Mutating a nanobody against the Aliarcobacter toxin RelE

The target, toxin RelE (possibly one domain of it): MIVKATSQFFKKRDSLISKGIISLEEYEETRDRFKANPKDPKIRPHKIDCKKSQTIISISIVNKQERILVNMKDCDDTIAIFSWIGKHREYEKIIKDSRNCKSIFIDCEEAQKALEV

The starting nanobody: QVQLVESGGGLVQAGGSLRLSCAASGSTISDAYIGWYRQAPGKQRELVAAIIDDSTIIYADSVKGRFTLSRDNAKNTVYLQMNSLKPEDTAVYYCNVIRRSSYWGQGTQVTVSS

Predicted structure:
Amino acid sequence: MIVKATSQFFKKRDSLISKGIISLEEYEETRDRFKANPKDPKIRPHKIDCKKSQTIISISIVNKQERILVNMKDCDDTIAIFSWIGKHREYEKIIKDSRNCKSIFIDCEEAQKALEV
Amino acid sequence: QVQLVESGGGLVQAGGSLRLSCAASGSTISDAYIGWYRQAPGKQRELVAAIIDDSTIIYADSVKGRFTLSRDNAKNTVYLQMNSLKPEDTAVYYCNVIRRSSYWGQGTQVTVSS
């Protein structure tokens, strides 16, 4: 399974790192655990009931409450795309409002432009 | 195989300038995420500056206005211009390039004496 990340993800991730909210090492462990086993209990994965059109999985930064949203796409291959990262309060707003979930939907053209991580 | 070669580090007096380079081979950097990180002894790596995409560059608050990150696609090289250096900038500086995988340089030492 290919794992990618969007430009928006990197912008939000680096903002959190620059503020000391998460560390690069915490992110890298989270990414590596997901790549090894998307169901690793340390990253607390669960499927989001966002709408019927895309499969989105939430994972937690290890030992933190911050969440990564992962779009699961089939674009010739199965691709997992880190599309969003943020604090728990922002995450709750996204999962409560179906319009906010649409802001993280990704098509295959966007998936192809995302960077493999 | 992608390789990153960092250069430009050294010893400099406070108030001085250095220009760090990160030359990439084996992959183009034109569509890549590019970050500079630094690590002082006993500390975690901290973000210094990153090119997120063609229009977005992020700087850590501690370096804003003093450091400038740039990319020369023709030379496949990233530069970190460091002006008004302070002893607190002393660290090993690493470039990170993400394209198809995440690559790190070996680091270049920057030492700022008072």
């Amino acid at each position: 399974m290919i794992v990618k990340a969007t430009s928006q993800f990197f912008k939000k991730r680096d903002s959190l790192i620059s503020k000391g909210i998460i560390s690069l090492e915490e992110y890298e462990e989270t990414r590596d655990r997901f790549k090894a086993n998307p169901k690793d209990p340390k990253i607390r994965p669960h499927k989001i009931d966002c709408k019927k059109s895309q499969t989105i999985i939430s994972i937690s930064i290890v030992n933190k409450q911050e969440r990564i949203l992962v779009n699961m796409k089939d674009c010739d291959d199965t691709i997992a795309i880190f599309s969003w990262i943020g604090k728990h309060r922002e995450y709750e707003k996204i999962i409560k409002d179906s319009r906010n979930c649409k802001s993280i939907f990704i098509d295959c053209e966007e998936a192809q432009k995302a960077l493999e991580v | 195989q992608v390789q990153l070669v960092e250069s430009g580090g050294g010893l400099v007096q406070a108030g001085g300038s250095l220009r760090l380079s990160c030359a990439a081979s084996g992959s183009t950097i034109s569509d890549a995420y590019i970050g500079w990180y630094r690590q002082a002894p006993g500390k975690q790596r901290e973000l210094v500056a990153a090119i997120i995409d063609d229009s977005t560059i992020i700087y850590a608050d501690s370096v804003k206005g003093r450091f400038t990150l740039s990319r020369d696609n023709a030379k496949n090289t990233v530069y970190l211009q460091m002006n008004s250096l302070k002893p607190e900038d002393t660290a090993v500086y690493y470039c990170n390039v993400i394209r198809r995988s995440s690559y790190w340089g070996q680091g270049t030492q920057v030492t700022v004496s008072s």

The site is largely helical, including target Ser7, Phe10, Lys11, Arg13, Asp14, Leu24 and Glu25, with Leu115, Glu116 and Val117 in a loop at the end of the chain. The nanobody meets it with its binding loops (CDRs) and its framework, where Tyr37 hydrogen-bonds to target Arg13 and Trp104 rests on target Leu24. Numbering is sequential along each chain, with no antibody scheme applied.

All structures and binding outcomes here are computed predictions, with no measurements behind them. Each mutant is built on and compared with the working design, the best so far.

Q: What does A32L do in CDR1?

A: Predicted affinity falls sharply. Binder Ala32 only grazes target Leu115, and with leucine the complex cannot be modelled reliably. The larger side chain may crowd the interface or its own loop.

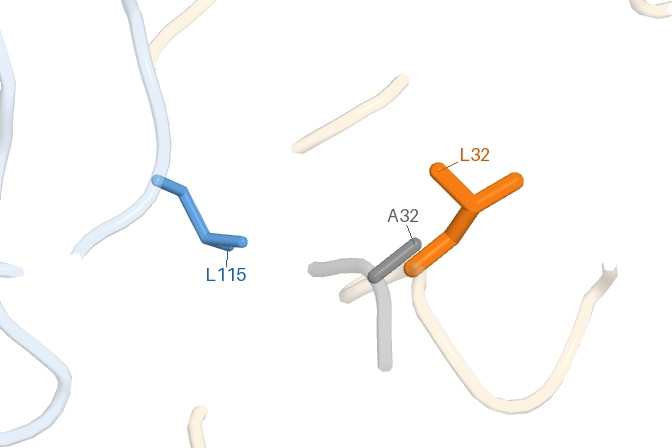
A32L laid onto the earlier design's pose near target Leu115, with the old side chain gray, the new one orange and target residues blue. Here and below, any dashes link polar atoms that lie close in one sampled model; the description keeps to bonds found in a majority of the models.

Q: How does I52L fare in CDR2?

A: It is predicted to be strongly deleterious. Binder Ile52 lies against target Ser7, Phe10, Lys11 and Asp14, while the mutant finds no dependable binding position. Leucine is the same size but branches farther from the backbone, which suggests that shape matters here.

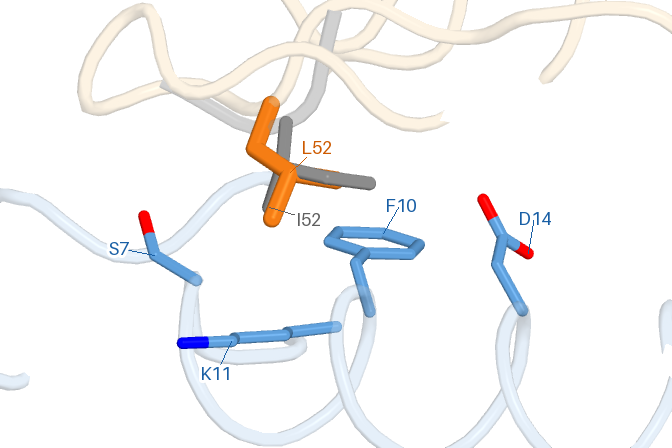
I52L laid onto the earlier design's pose, with target Ser7, Phe10, Lys11 and Asp14.

Q: What happens with Y33F in CDR1?

A: Predicted affinity drops steeply. Binder Tyr33 presses against target Phe10 and Asp14 and hydrogen-bonds to Arg13 and Asp14. Phenylalanine lacks only the hydroxyl, yet leaves the docking uncertain, so that group's bonds to the charged pair probably help anchor the nanobody.

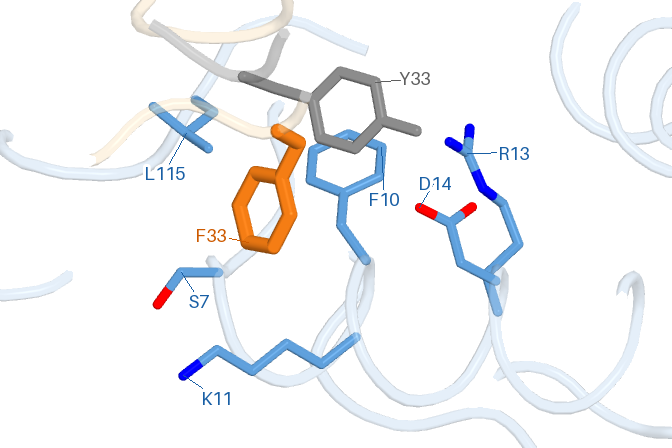
Y33F among target Ser7, Phe10, Lys11, Arg13, Asp14 and Leu115.

Q: And Y33T, at the same position?

A: This too is predicted to be strongly deleterious, and no trustworthy complex emerges. Threonine has a hydroxyl but is likely too short to carry it to target Arg13 and Asp14, and it has no ring to lay against Phe10.

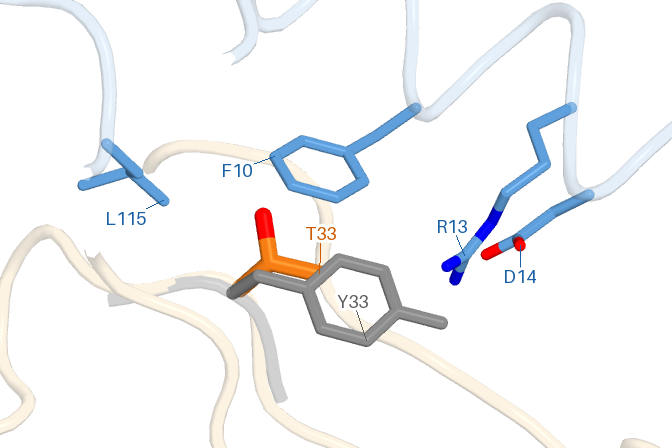
Y33T laid onto the earlier design's pose, with target Phe10, Arg13, Asp14 and Leu115.

Q: What is the effect of I98T in CDR3?

A: Predicted affinity falls. Binder Ile98 sits against target Phe10, whereas the smaller, more polar threonine touches Val117 instead. Binder Arg100 gains packing and a salt bridge with target Glu116, plus a backbone hydrogen bond to target Lys35, while binder Ile52 loses target Asp14. The gains apparently do not make up for the lost nonpolar contact with Phe10.

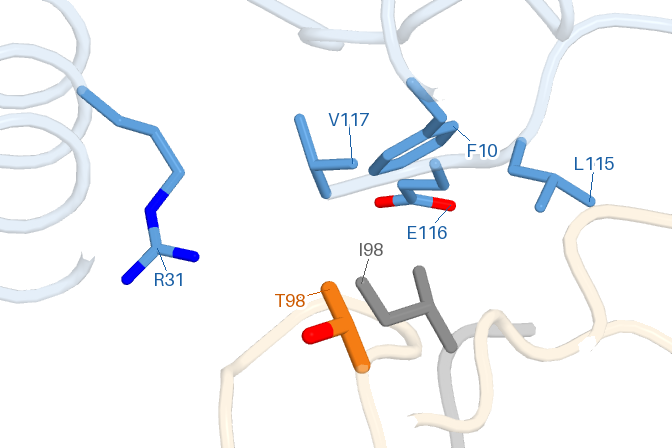
I98T with target Phe10, Arg31, Leu115, Glu116 and Val117.

Q: How does S30G turn out in CDR1?

A: The mutation is predicted to be deleterious. Neither serine nor glycine keeps up a contact with the target, so the contacts do not explain this. Glycine may loosen the loop.

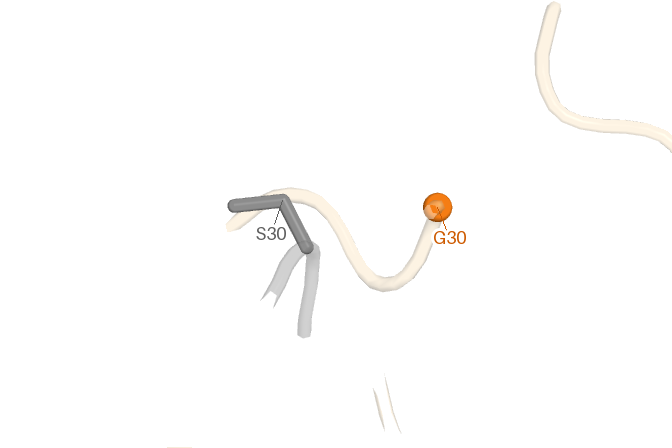
S30G, with no target residue close enough to be drawn.

Q: What does D53E do in CDR2?

A: There is a large fall in predicted affinity. Binder Asp53 just brushes target Ser7, and with glutamate no reliable arrangement is found. The charge is unchanged, so the extra length is the likely cause.

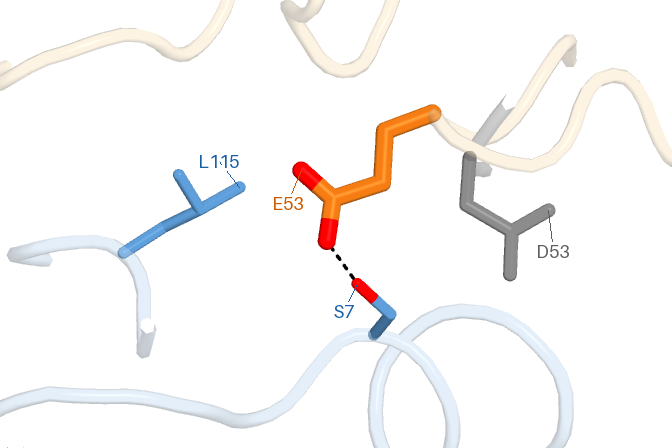
D53E beside target Ser7 and Leu115.

Q: What about I98L in CDR3?

A: It is predicted to be severely deleterious. Isoleucine's contact with target Phe10 gives way to a complex too uncertain to interpret. Leucine is similarly hydrophobic yet fares worse than threonine, perhaps because threonine shares isoleucine's branch next to the backbone.

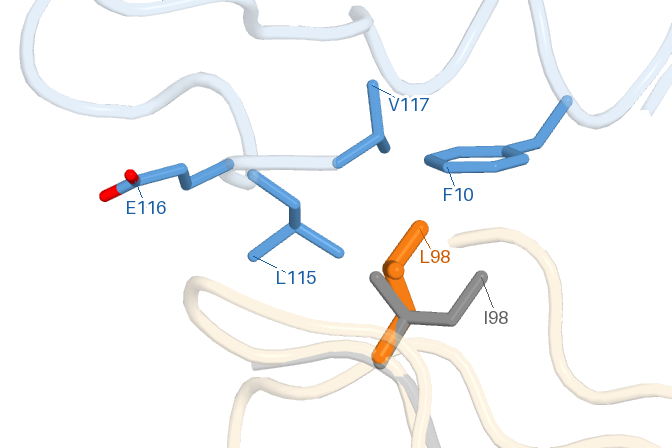
I98L laid onto the earlier design's pose, with target Phe10, Leu115, Glu116 and Val117.

Q: What follows from R100H in CDR3?

A: Predicted affinity falls a long way. Binder Arg100 has only a glancing contact with target Glu116, and the histidine mutant cannot be placed with confidence. Losing a long, positive side chain near that acid may matter, though so faint a contact hardly explains the size of the drop.

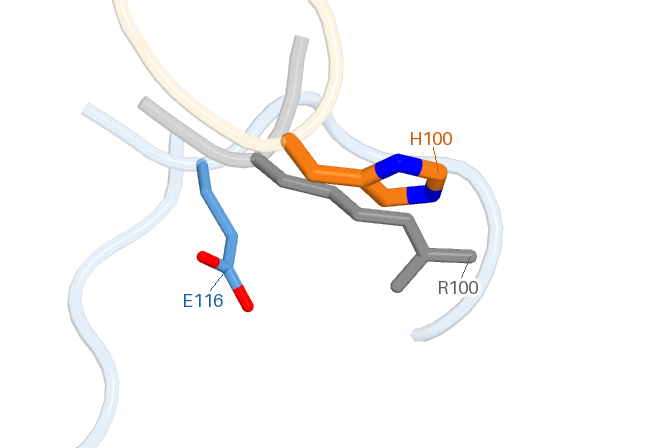
R100H beside target Glu116.

Q: How does D31K fare in CDR1?

A: Predicted affinity rises, and this mutant replaces the starting sequence as the working design. Aspartate and lysine both merely graze target Leu115, so the contacts offer no explanation. A positive charge might suit the surroundings of target Glu116 better than a negative one.

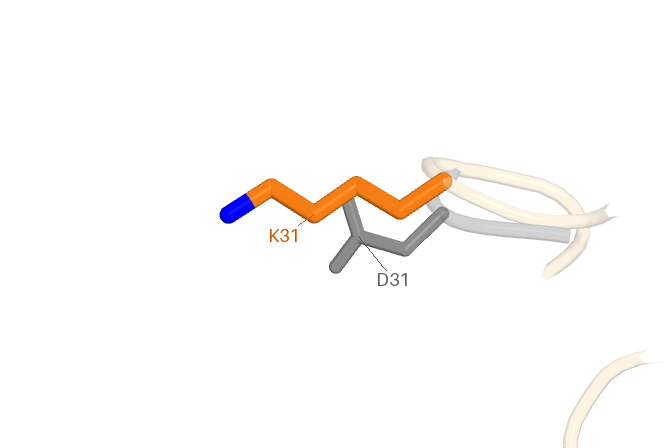
D31K, with no target residue close enough to be drawn.

Q: What does D53E do with Lys31 in place?

A: It is again predicted to be deleterious, though less severely. Where binder Asp53 skims target Ser7, glutamate packs against it and forms a hydrogen bond. Added contact need not be an improvement: the longer side chain may fit only at some cost in strain or flexibility.

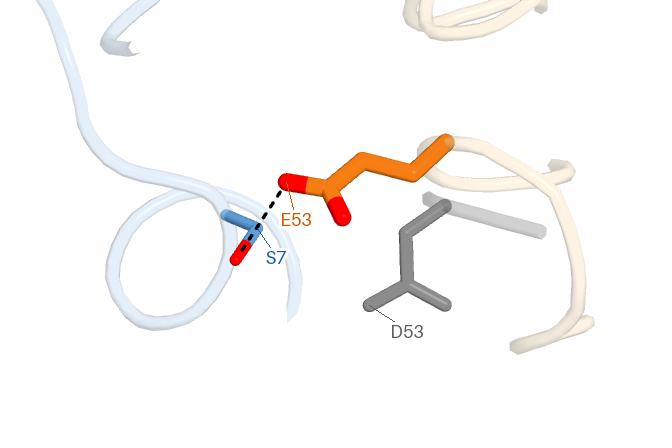
D53E beside target Ser7.

Q: What is the effect of S55G in CDR2?

A: It is predicted to be beneficial, and joins D31K in the working design. Position 55 has no lasting target contact before or after, but its neighbors make new ones: binder Asp53 settles against target Ser7 and Leu115, and binder Asp54 against Ser7. Glycine allows backbone angles that other residues disfavor, which may let this turn sit closer to the target.

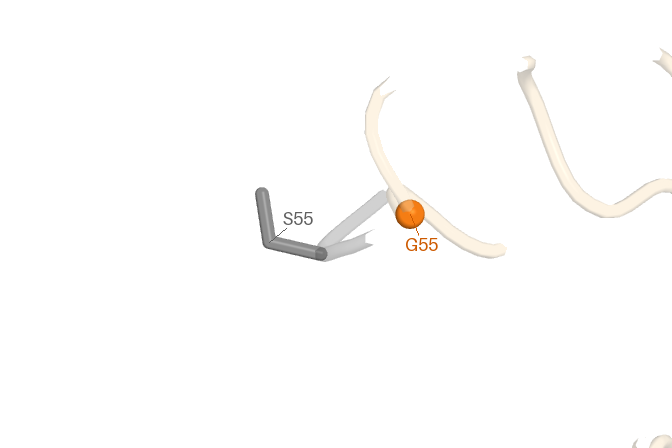
S55G, with no target residue close enough to be drawn.

Q: How does I98W turn out in CDR3?

A: Predicted affinity plunges. In the working design, binder Ile98 touches both target Phe10 and Leu115, but tryptophan yields no credible complex. Its double ring is probably too bulky, consistent with a position that favors a compact residue branched next to the backbone.

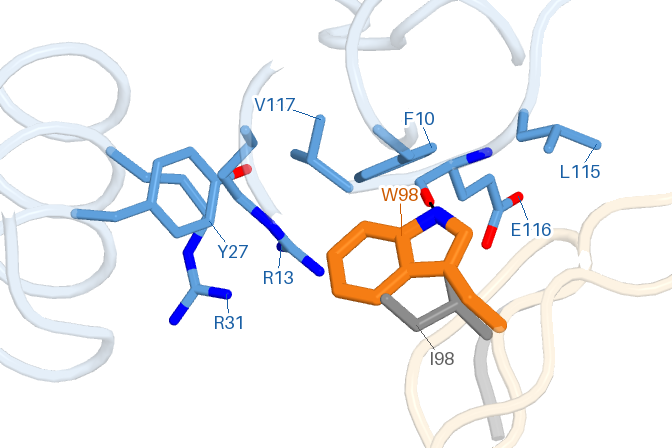
I98W among target Phe10, Arg13, Tyr27, Arg31, Leu115, Glu116 and Val117.

Q: What happens with S101G in CDR3?

A: Predicted affinity rises, and the working design becomes D31K/S55G/S101G. Binder Ser101 scarcely reaches target Glu116, whereas glycine forms a hydrogen bond with it, backbone to backbone. Binder Ile98 trades target Leu115 for Val117, and binder Ile58 loses target Lys11. Removing the side chain plausibly lets CDR3 lie closer to the target's tail.

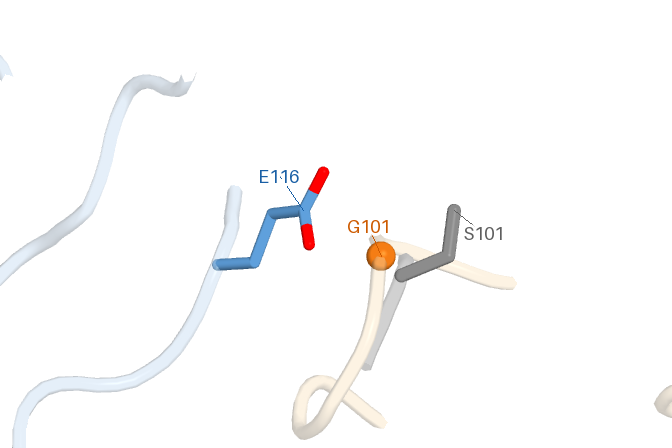
S101G beside target Glu116.

Q: And G101K, at that same position?

A: Lysine is predicted to be deleterious. It only brushes target Glu116, and the backbone hydrogen bonds to that residue from binder positions 99 and 101 both disappear. Binder Ile98 shifts from target Val117 back to Leu115, while binder Leu47 and Ile58 pick up target Ser18 and Lys11. As with serine, a side chain here seems to hinder backbone pairing, even when its charge complements the glutamate.

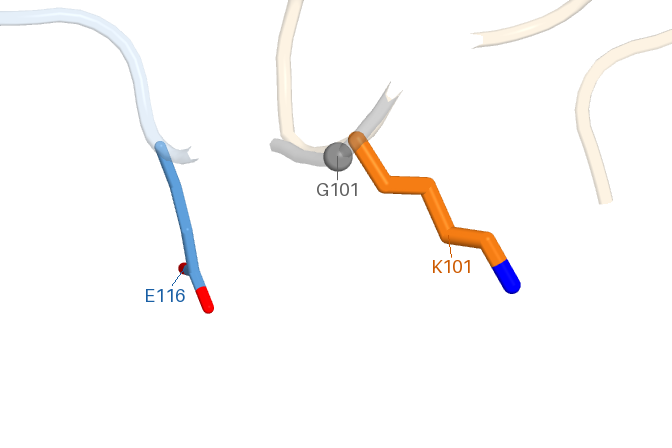
G101K beside target Glu116.

Q: What does R99F do in CDR3?

A: It is predicted to be roughly neutral, and the working design keeps Arg99. Both residues hydrogen-bond to target Glu116 through the backbones, and phenylalanine adds contact with target Leu115 to no clear benefit. The positive charge therefore seems dispensable here.

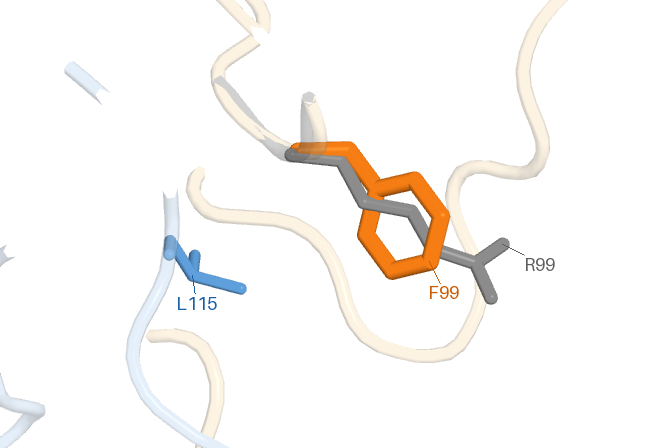
R99F beside target Leu115.

Q: How does R99T compare?

A: Predicted affinity falls sharply. Threonine keeps the backbone bond to target Glu116, but binder Gly101 loses its own, and binder Ile98 leaves target Val117. Elsewhere, binder Asp53 gains a hydrogen bond to target Ser7, and binder Leu47 and Ile58 meet target Ser18 and Lys11. A short side chain branched next to the backbone may reshape CDR3 in a way that the larger arginine and phenylalanine do not.

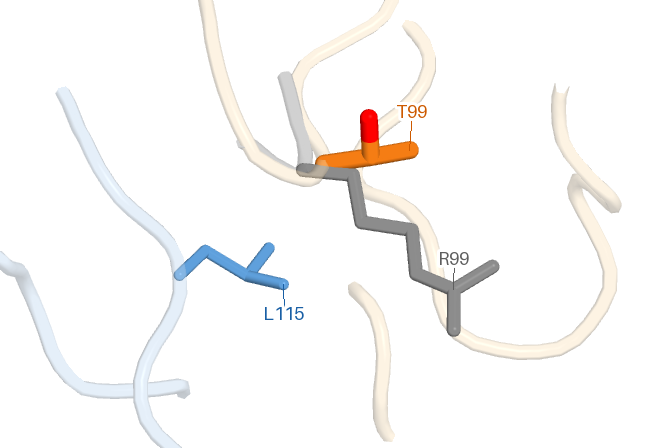
R99T beside target Leu115.

Q: What is the effect of Y33P in CDR1?

A: It is predicted to be strongly deleterious, leaving no dependable model of the complex. Proline cannot reproduce tyrosine's hydrogen bonds to target Arg13 and Asp14, lacks its aromatic surface for Phe10, and may also distort the backbone.

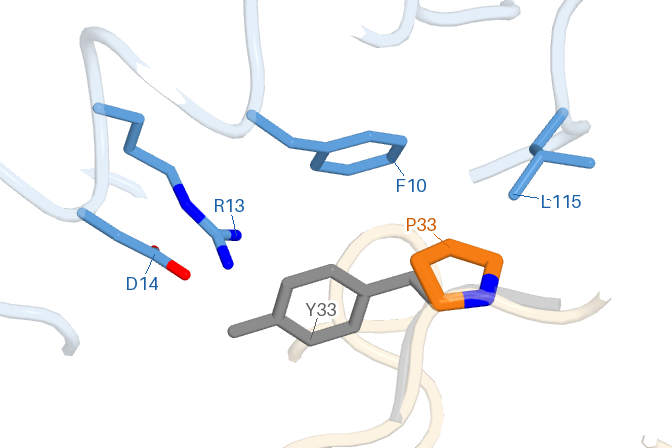
Y33P laid onto the earlier design's pose, with target Phe10, Arg13, Asp14 and Leu115.

The best design overall is D31K/S55G/S101G, with far higher predicted affinity than the start and a confidently modelled interface.

Its sequence: QVQLVESGGGLVQAGGSLRLSCAASGSTISKAYIGWYRQAPGKQRELVAAIIDDGTIIYADSVKGRFTLSRDNAKNTVYLQMNSLKPEDTAVYYCNVIRRGSYWGQGTQVTVSS

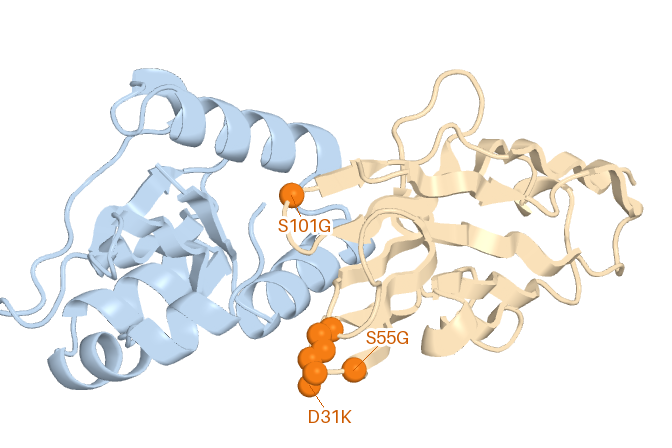
The final complex, with the target pale blue, the binder pale orange and the side chains that differ from the start shown as orange spheres.

What this target wants, according to the predictions, is a closely fitted core around its Phe10. They favor tyrosine at binder position 33, offering both a ring and hydrogen bonds to target Arg13 and Asp14, and isoleucine at 52 and 98, each against Phe10. Around this core, binder Asp53 lies against target Ser7 and Leu115, and binder Asp54 forms a salt bridge with target Lys11. Framework residues Tyr37, Gln44, Arg45, Leu47 and Trp104 cover target Arg13, Asp14, Leu24 and Glu25, though their importance is untested.

At the edges, the predictions favor lysine at binder position 31 and glycine at 55 and 101, apparently letting CDR2 approach target Ser7 and the CDR3 backbone pair with target Glu116. Position 99 accepts a large residue, either arginine or phenylalanine.

They disfavor replacing binder Tyr33, Ile52 or Ile98, even with a close relative, as well as leucine at 32, glutamate at 53, threonine at 99, histidine at 100 and lysine at 101. Glycine is no general remedy either, since at position 30 it lowers predicted affinity.